Mutating an antibody Fv against a HicB-like antitoxin

The target is a HicB-like antitoxin domain-containing protein from Planctomycetota.

Target sequence: MTDQDPSPKQPPSPSPSGSLPIGEQPADVPSFGCIVYVRSNPTGGVVARVANLPGITVEAATERAALSKLVPQFKQAVQSHLAAGDAVPWIDPPSPIVEGEQKRFLPTHL

Starting heavy chain (HC) and light chain (LC), each numbered sequentially: VH: QITLKESGPTLVKPTQTLTLTCTFSGFSLSTRGLGASWIRQPPGKALEWLASIFGPNDKDYNPSLKSRLTVTKDTSKNQVVLTMTNMDPVDTATYYCARWEGPGKVYWGQGTLVTVSS VL: DIQMTQSPSSLSTSVGDRVTITCRASQDILEKLAWYQQKPGKAPKLLIYDATKLASGVASRFSGSGSGTDFTFTISSLQPEDVATYFCQQYLQFPRTFGQGTKLEIK

Backbone model:
């Protein structure tokens, strides 16, 4: 049975950092740009929203914390659509930037 | 094997418009990915990012040069094109195209030296 | 814009020596910093990404550390083929900005 391809269910083990232990990610893992708009919250902290996929916004005390929450949600959204065989609902051109926001472009892999 | 190659004029007169083409081989620009960038390096100086183009209609420009730059993508020709207007001798540099293919993997063209002089 | 300041600007040392190069960002860039090697007449080669992660196919004598504003690039044991200019790049925000470079030579 050397050429059997058992199709196990997609394992639900997303890494928050997108990194694997020592060694590289499996070859040819898909990569995507995560476009984020970040602004200061007047009450303190940071608001971050994804510009190229719908429905992803986070708040946190710092930008580091906001991105730590946001990037996994971006990856999960992309992965969920691909796993369902659906087109990823990319927003193109990305949502308009608003005054006070700063753009981040974060290379990511699934 | 993925390769990038810059092409265009090597000598331009002041005030002229520079047009550079980056041709990609070994993959298709119609595939959504991490975009492509133009970067220049004056002789003996630091690299300077000029522009990036991501997806079909997502572009960013260096704000200090934005009024002079246009970047476009032609997926049917597998090319990214940079246009820079009103060239000046201070724009003499090696011009590179580059593409981030994933975290930790980036491809650069060989670069093309563009000299701007009378 | 985020300014990237490297130190030293040049360094001359011996094969087998440990090499350390620093890069300081003018504001917090988290870990979104890359280290590149560039040899004369060649395009840059990515060595380190996300401040600490080794790029594909890069020798293990190269390493990076730091987060926030202060970053360090290290060659644990300098080899003859490591003669090059090394520079950092931030990619947290636009415009992307690069350090001025450190020219590394062997005595």
């Amino acid at each position: 049975m050397t050429d059997q391809d058992p199709s196990p269910k997609q394992p639900p083990s997303p890494s928050p950092s997108g990194s694997l232990p020592i060694g590289e990610q499996p070859a040819d893992v898909p990569s995507f740009g995560c476009i984020v708009y970040v602004r200061s919250n007047p009450t303190g902290g940071v608001v971050a929203r994804v510009a190229n996929l719908p429905g992803i916004t986070v708040e946190a005390a710092t930008e580091r914390a906001a991105l730590s929450k946001l990037v996994p949600q971006f990856k999960q959204a992309v992965q969920s659509h691909l796993a369902a065989g659906d087109a990823v609902p990319w927003i193109d051109p990305p949502s308009p930037i608003v005054e006070g926001e700063q753009k981040r472009f974060l290379p990511t892999h699934l | 094997q993925i390769t990038l190659k810059e092409s265009g004029p090597t000598l331009v007169k002041p005030t002229q418009t520079l047009t550079l083409t980056c041709t990609f081989s070994g993959f298709s620009l119609s595939t959504r990915g991490l975009g492509a960038s133009w970067i220049r390096q004056p002789p003996g100086k630091a690299l300077e990012w000029l522009a990036s183009i991501f997806g079909p209609n997502d572009k960013d420009y260096n704000p200090s040069l934005k009024s002079r730059l246009t970047v476009t993508k032609d997926t049917s020709k597998n090319q990214v094109v940079l246009t820079m207007t009103n060239m000046d001798p201070v724009d003499t540099a090696t011009y590179y195209c580059a593409r981030w293919e994933g975290p930790g993997k980036v491809y650069w063209g060989q670069g093309t030296l563009v000299t701007v002089s009378s | 814009d985020i300014q990237m300041t490297q130190s030293p600007s040049s360094l001359s040392t011996s094969v087998g020596d440990r090499v350390t190069i620093t890069c300081r960002a003018s504001q917090d860039i988290l870990e979104k910093l890359a280290w590149y090697q560039q040899k004369p007449g060649k395009a840059p080669k990515l060595l380190i990404y996300d401040a600490t992660k080794l790029a594909s196919g890069v020798a293990s004598r190269f390493s990076g550390s730091g987060s926030g504003t202060d970053f360090t690039f290290t060659i644990s044991s300098l080899q003859p083929e490591d003669v090059a200019t090394y520079f950092c790049q931030q990619y947290l925000q636009f415009p992307r900005t690069f350090g001025q470079g450190t020219k590394l030579e062997i005595k």

All structures and binding outcomes here are computed predictions, and none has been measured.

The first step is HC E101→W in CDR-H3, where the glutamate only grazes target S31. The predicted effect is negative, so the starting design remains the template, the best design so far. The tryptophan rests against target D28 and makes a backbone hydrogen bond to S31, but the binder shifts and LC S67 loses its hydrogen bond to target R64. Fitting the large ring may cost more than it gains.

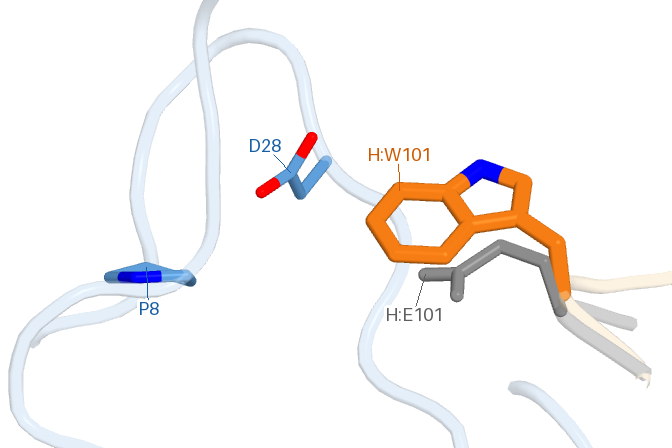
HC E101→W near target P8 and D28, with the old binder overlaid on the new pose (old side chain gray, new orange, target residues blue). Dashes in these pictures mark polar contacts in a single prediction; the text goes by what most predictions agree on, which may be fewer bonds.

Next comes HC P56→D + LC F94→E. The CDR-H2 proline has no stable target contact, while the CDR-L3 phenylalanine lies against target K103. Computed binding is about the same, and the template stays. The binder adopts a different pose, with LC E94 hydrogen-bonding to the backbone of target G45, so the tie may reflect an alternative fit more than equivalent side chains.

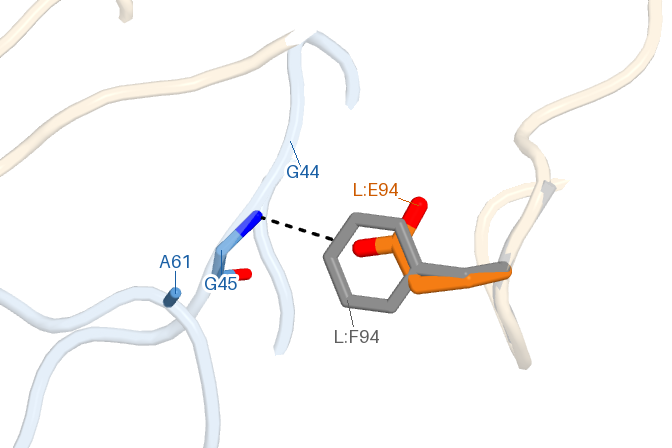
LC F94→E near target G44, G45 and A61, with the old binder overlaid on the new pose.

HC L34→D + HC G102→E replaces a CDR-H1 leucine nestled against target F32, F105 and P107, and a CDR-H3 glycine that brushes target S31. Computed binding goes down sharply, and both mutations are dropped. The variant cannot be placed reliably on the target. Burying a charge against nonpolar rings is a likely cause, though the glycine replacement may also contribute.

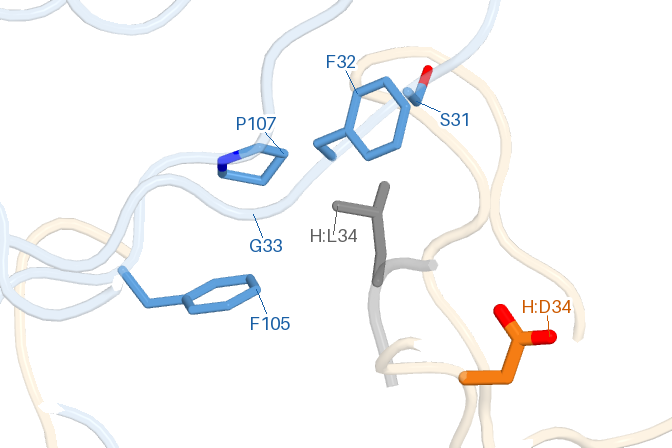
HC L34→D overlaid on the earlier pose, beside target F32, F105 and P107.

LC D28→G removes a CDR-L1 side chain in marginal contact with target R64. This is expected to reduce affinity greatly, so the aspartate stays. No dependable pose emerges, which so faint a contact does not explain. Glycine might loosen the loop, or the lost charge might have attracted the arginine from a distance.

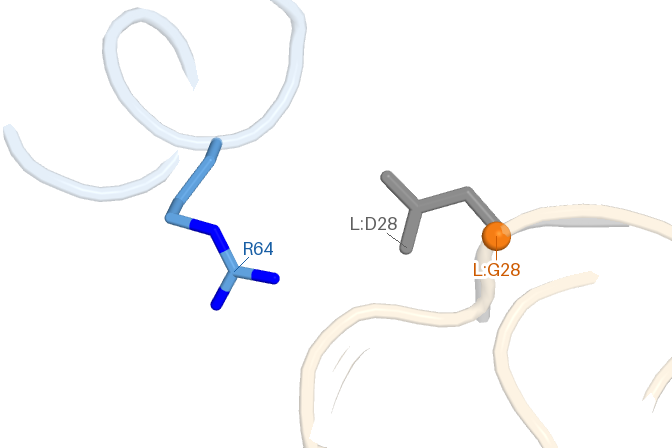
LC D28→G overlaid on the earlier pose, beside target R64.

HC L34→M returns to the leucine that touches target F32, F105 and P107. The predicted effect is positive, and this variant becomes the template. In an adjusted pose, methionine lies along target S31, F32, G33 and F105, and HC F54 gains contact with target K103. A flexible, unbranched side chain probably follows this surface better while keeping it nonpolar, which aspartate could not.

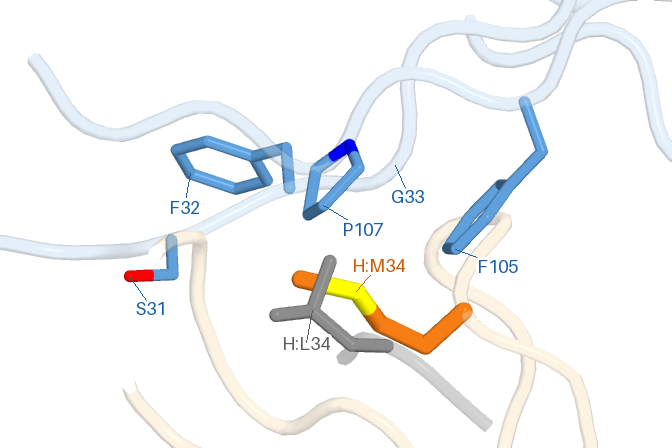
HC L34→M among target S31, F32, G33, F105 and P107.

Also in CDR-H1, HC T31→S + HC G35→M changes a threonine that skims target D92 and a glycine with no lasting contact. Computed binding goes up, and both mutations are carried forward. The serine has no steady partner, while the new methionine presses on target F105. As the pose moves, HC F54 trades target K103 for G33, and HC N57 meets target P93 and hydrogen-bonds to D92. Extra nonpolar cover for target F105 plausibly helps, but neither mutation is tested alone.

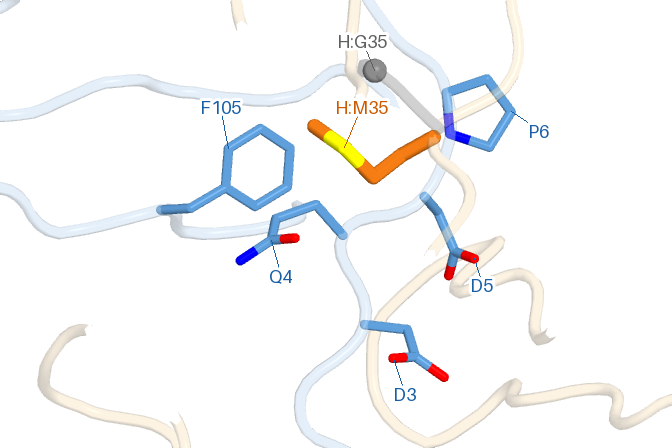
HC G35→M with target F105 and the stretch from D3 to P6.

LC L30→F + LC F94→W enlarges two side chains. In the template, the leucine contacts target E63 and R64, and the phenylalanine contacts target K103 and F105. The pair is expected to reduce affinity and is set aside. LC F30 keeps the same partners, but LC W94 retains only target K103. HC R32 and P56 gain contacts, while HC P103 loses target H109 and LC S67 loses its bond to target R64. The added bulk may push the binder out of a better fit.

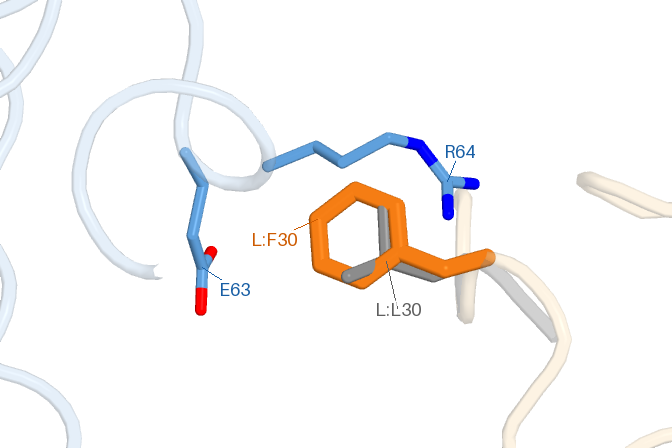
LC L30→F beside target E63 and R64, with the old binder overlaid on the new pose.

In CDR-L3, LC L92→H + LC R96→Y replaces a leucine resting on target R104 and an arginine just reaching target F105. Affinity is expected to improve, and the pair joins the template. Histidine keeps the packing against target R104 and adds a hydrogen bond to it, while tyrosine still only grazes F105. The pose shifts, and HC N57 loses its bond to target D92. The new hydrogen bond may help, as may removing a positive charge near the target's basic K103 and R104.

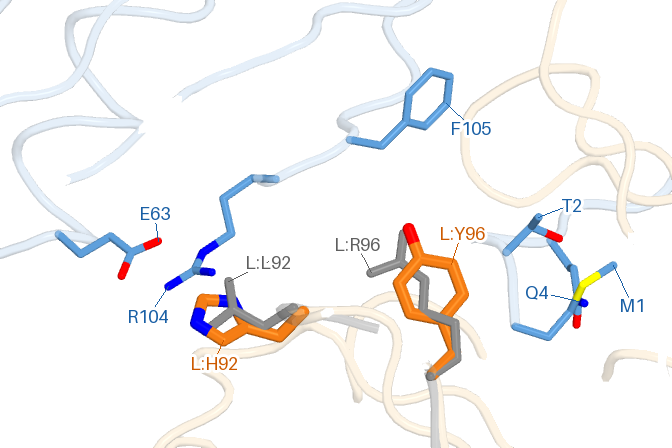
LC L92→H + LC R96→Y with target E63, R104 and F105.

HC Y107→Q alters a CDR-H3 residue with no consistent target contact. The predicted effect is neutral, leaving the template unchanged. Glutamine finds no partner either. HC R32 gains a backbone hydrogen bond with target G33 and HC E101 settles against target S31, perhaps offsetting HC M34's loss of target F32 and P107.

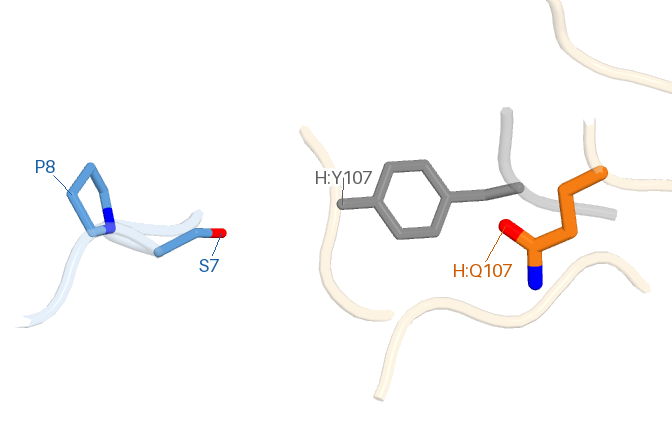
HC Y107→Q with target S7 and P8.

HC G104→L adds a side chain at another CDR-H3 position that does not engage the target. Computed binding goes down, so glycine is kept. Leucine makes no stable contact, yet the binder takes a different pose. Direct contacts offer no explanation, although the loop may need glycine's small size or backbone freedom.

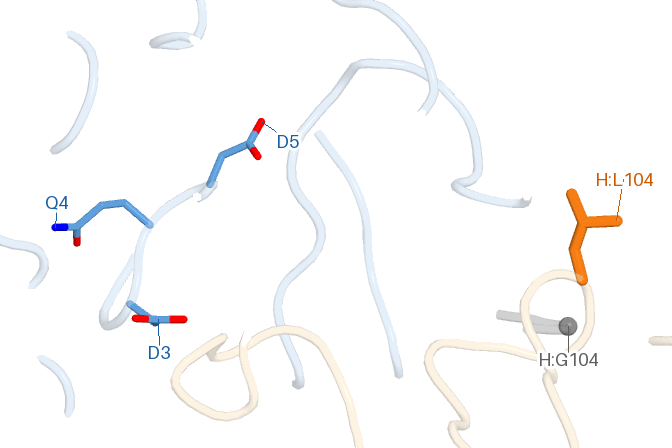
HC G104→L with target D3, Q4 and D5.

The next step, LC L30→D + LC Y91→L, changes the leucine against target E63 and R64 and a CDR-L3 tyrosine without a regular target partner. Its predicted effect is negative, and it is not retained. Aspartate forms a salt bridge with target R64 but gives up E63. HC S30 and R32 gain contacts, whereas HC F54, HC W100 and LC S67 lose target G33, P107 and R64, respectively. The salt bridge apparently cannot repay these losses, which either mutation could cause.

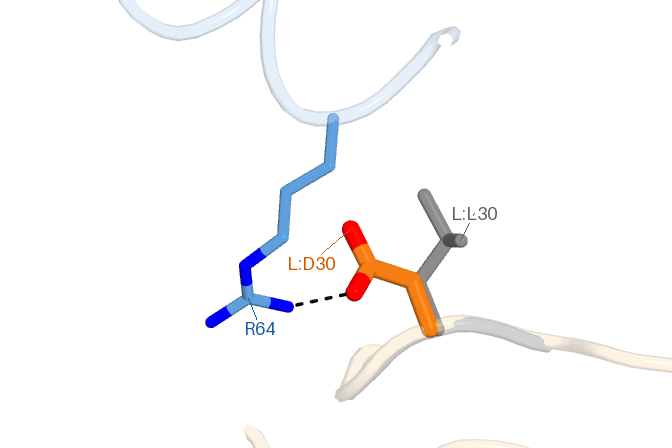
LC L30→D beside target R64, with the old binder overlaid on the new pose.

HC G104→Q puts a polar residue in place of the noncontacting CDR-H3 glycine. It is expected to reduce affinity, and the template stands. Glutamine lightly brushes target H109, and HC R32 gains a backbone bond with target G33 and a salt bridge with D92, but HC M34 loses target F32 and P107. Since leucine and glutamine both fare worse, size or loop shape probably matters more than polarity here.

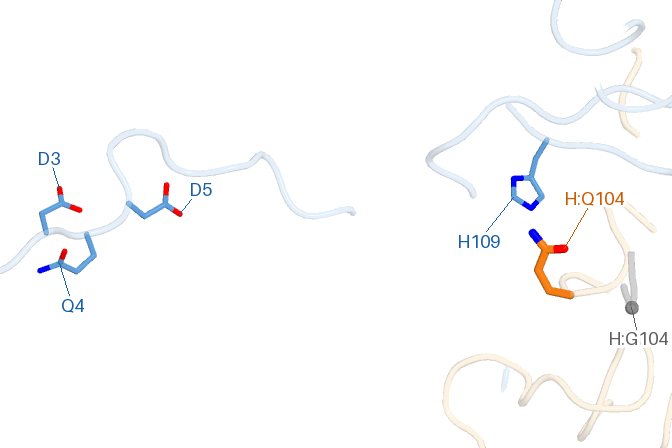
HC G104→Q with target D3, Q4, D5 and H109.

LC H92→I + LC Y96→T replaces the histidine hydrogen-bonded to target R104 and the tyrosine at the edge of target F105. Computed binding falls, and neither mutation is kept. Isoleucine still lies against target R104, but its side chain cannot hydrogen-bond, and threonine has no steady contact. Packing is also lost between HC M34 and target P107, and between HC D60 and target K103. This fits a role for the histidine's bond without isolating it.

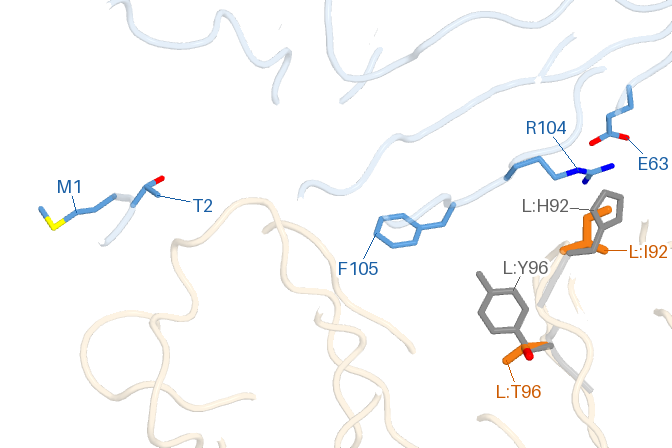
LC H92→I + LC Y96→T with target E63, R104 and F105.

LC L30→D + LC Y96→D introduces acids where leucine meets target E63 and R64 and tyrosine grazes target F105. The predicted effect is strongly negative, so the template holds. There is no trustworthy pose from which to read contacts. The earlier pair containing LC D30 suffered less, suggesting that a charge close to target F105 adds to the damage.

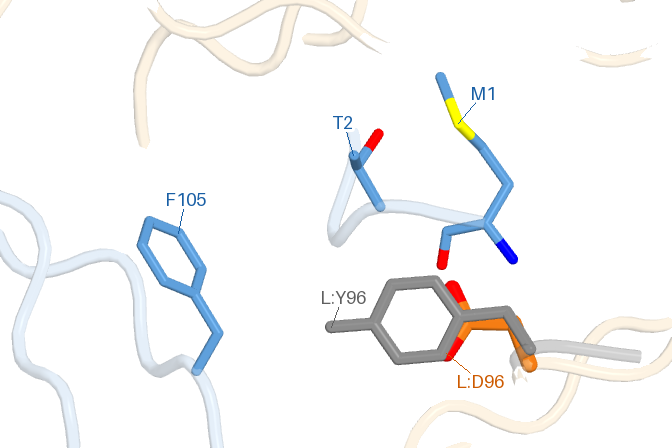
LC Y96→D overlaid on the earlier pose, with target M1, T2 and F105.

HC K105→R + LC S56→H changes residues in CDR-H3 and CDR-L2, neither in sustained contact with the target. Computed binding is essentially unchanged, and the pair is not adopted. Arginine skims target P26, A27 and S31, histidine stays unengaged, and HC S30 picks up target P30. These contacts are probably too peripheral to matter.

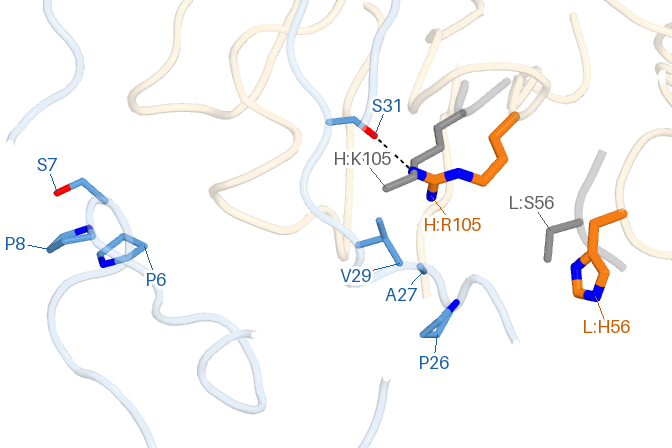
HC K105→R + LC S56→H with target residues including P26, A27 and S31.

The best design carries HC T31→S + HC L34→M + HC G35→M + LC L92→H + LC R96→Y. It is predicted to bind far better than the starting design, with a confidently modelled interface.

Final sequences: VH: QITLKESGPTLVKPTQTLTLTCTFSGFSLSSRGMMASWIRQPPGKALEWLASIFGPNDKDYNPSLKSRLTVTKDTSKNQVVLTMTNMDPVDTATYYCARWEGPGKVYWGQGTLVTVSS VL: DIQMTQSPSSLSTSVGDRVTITCRASQDILEKLAWYQQKPGKAPKLLIYDATKLASGVASRFSGSGSGTDFTFTISSLQPEDVATYFCQQYHQFPYTFGQGTKLEIK

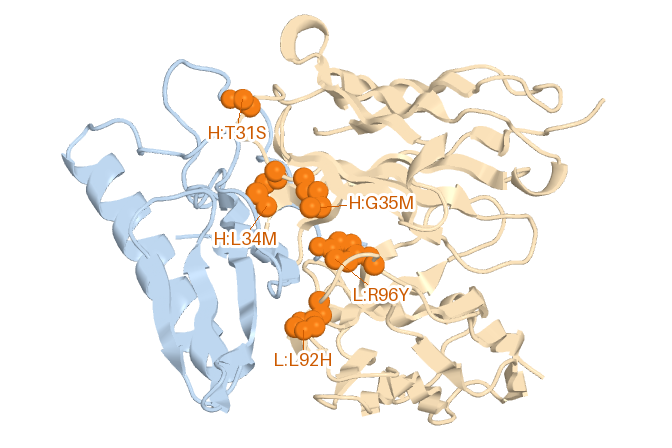
The whole final complex, with the target pale blue, the binder pale orange and the side chains that differ from the start as orange spheres.

The predictions favor nonpolar cover over the target's strand residues F32, G33, I35, F105 and P107. Flexible methionines at HC 34 and 35 supply it alongside the aromatic HC F54 and W100, though only HC M34 shows a benefit on its own. HC P103 extends the packing to target T108 and H109, and HC R32 rests on target W90.

Around this patch, the favored design meets basic residues with polar partners: HC D58 and D60 for target K103, LC H92 for target R104, and LC E31 and S67 for target R64. The predictions also favor keeping LC D28 and HC G104, despite their having little or no contact, and avoiding tryptophan at HC 101. With less certainty, because the mutations came in pairs, they favor leucine at LC 30 and argue against extra bulk at LC 94 and against acids near target F105, at HC 34 or LC 96.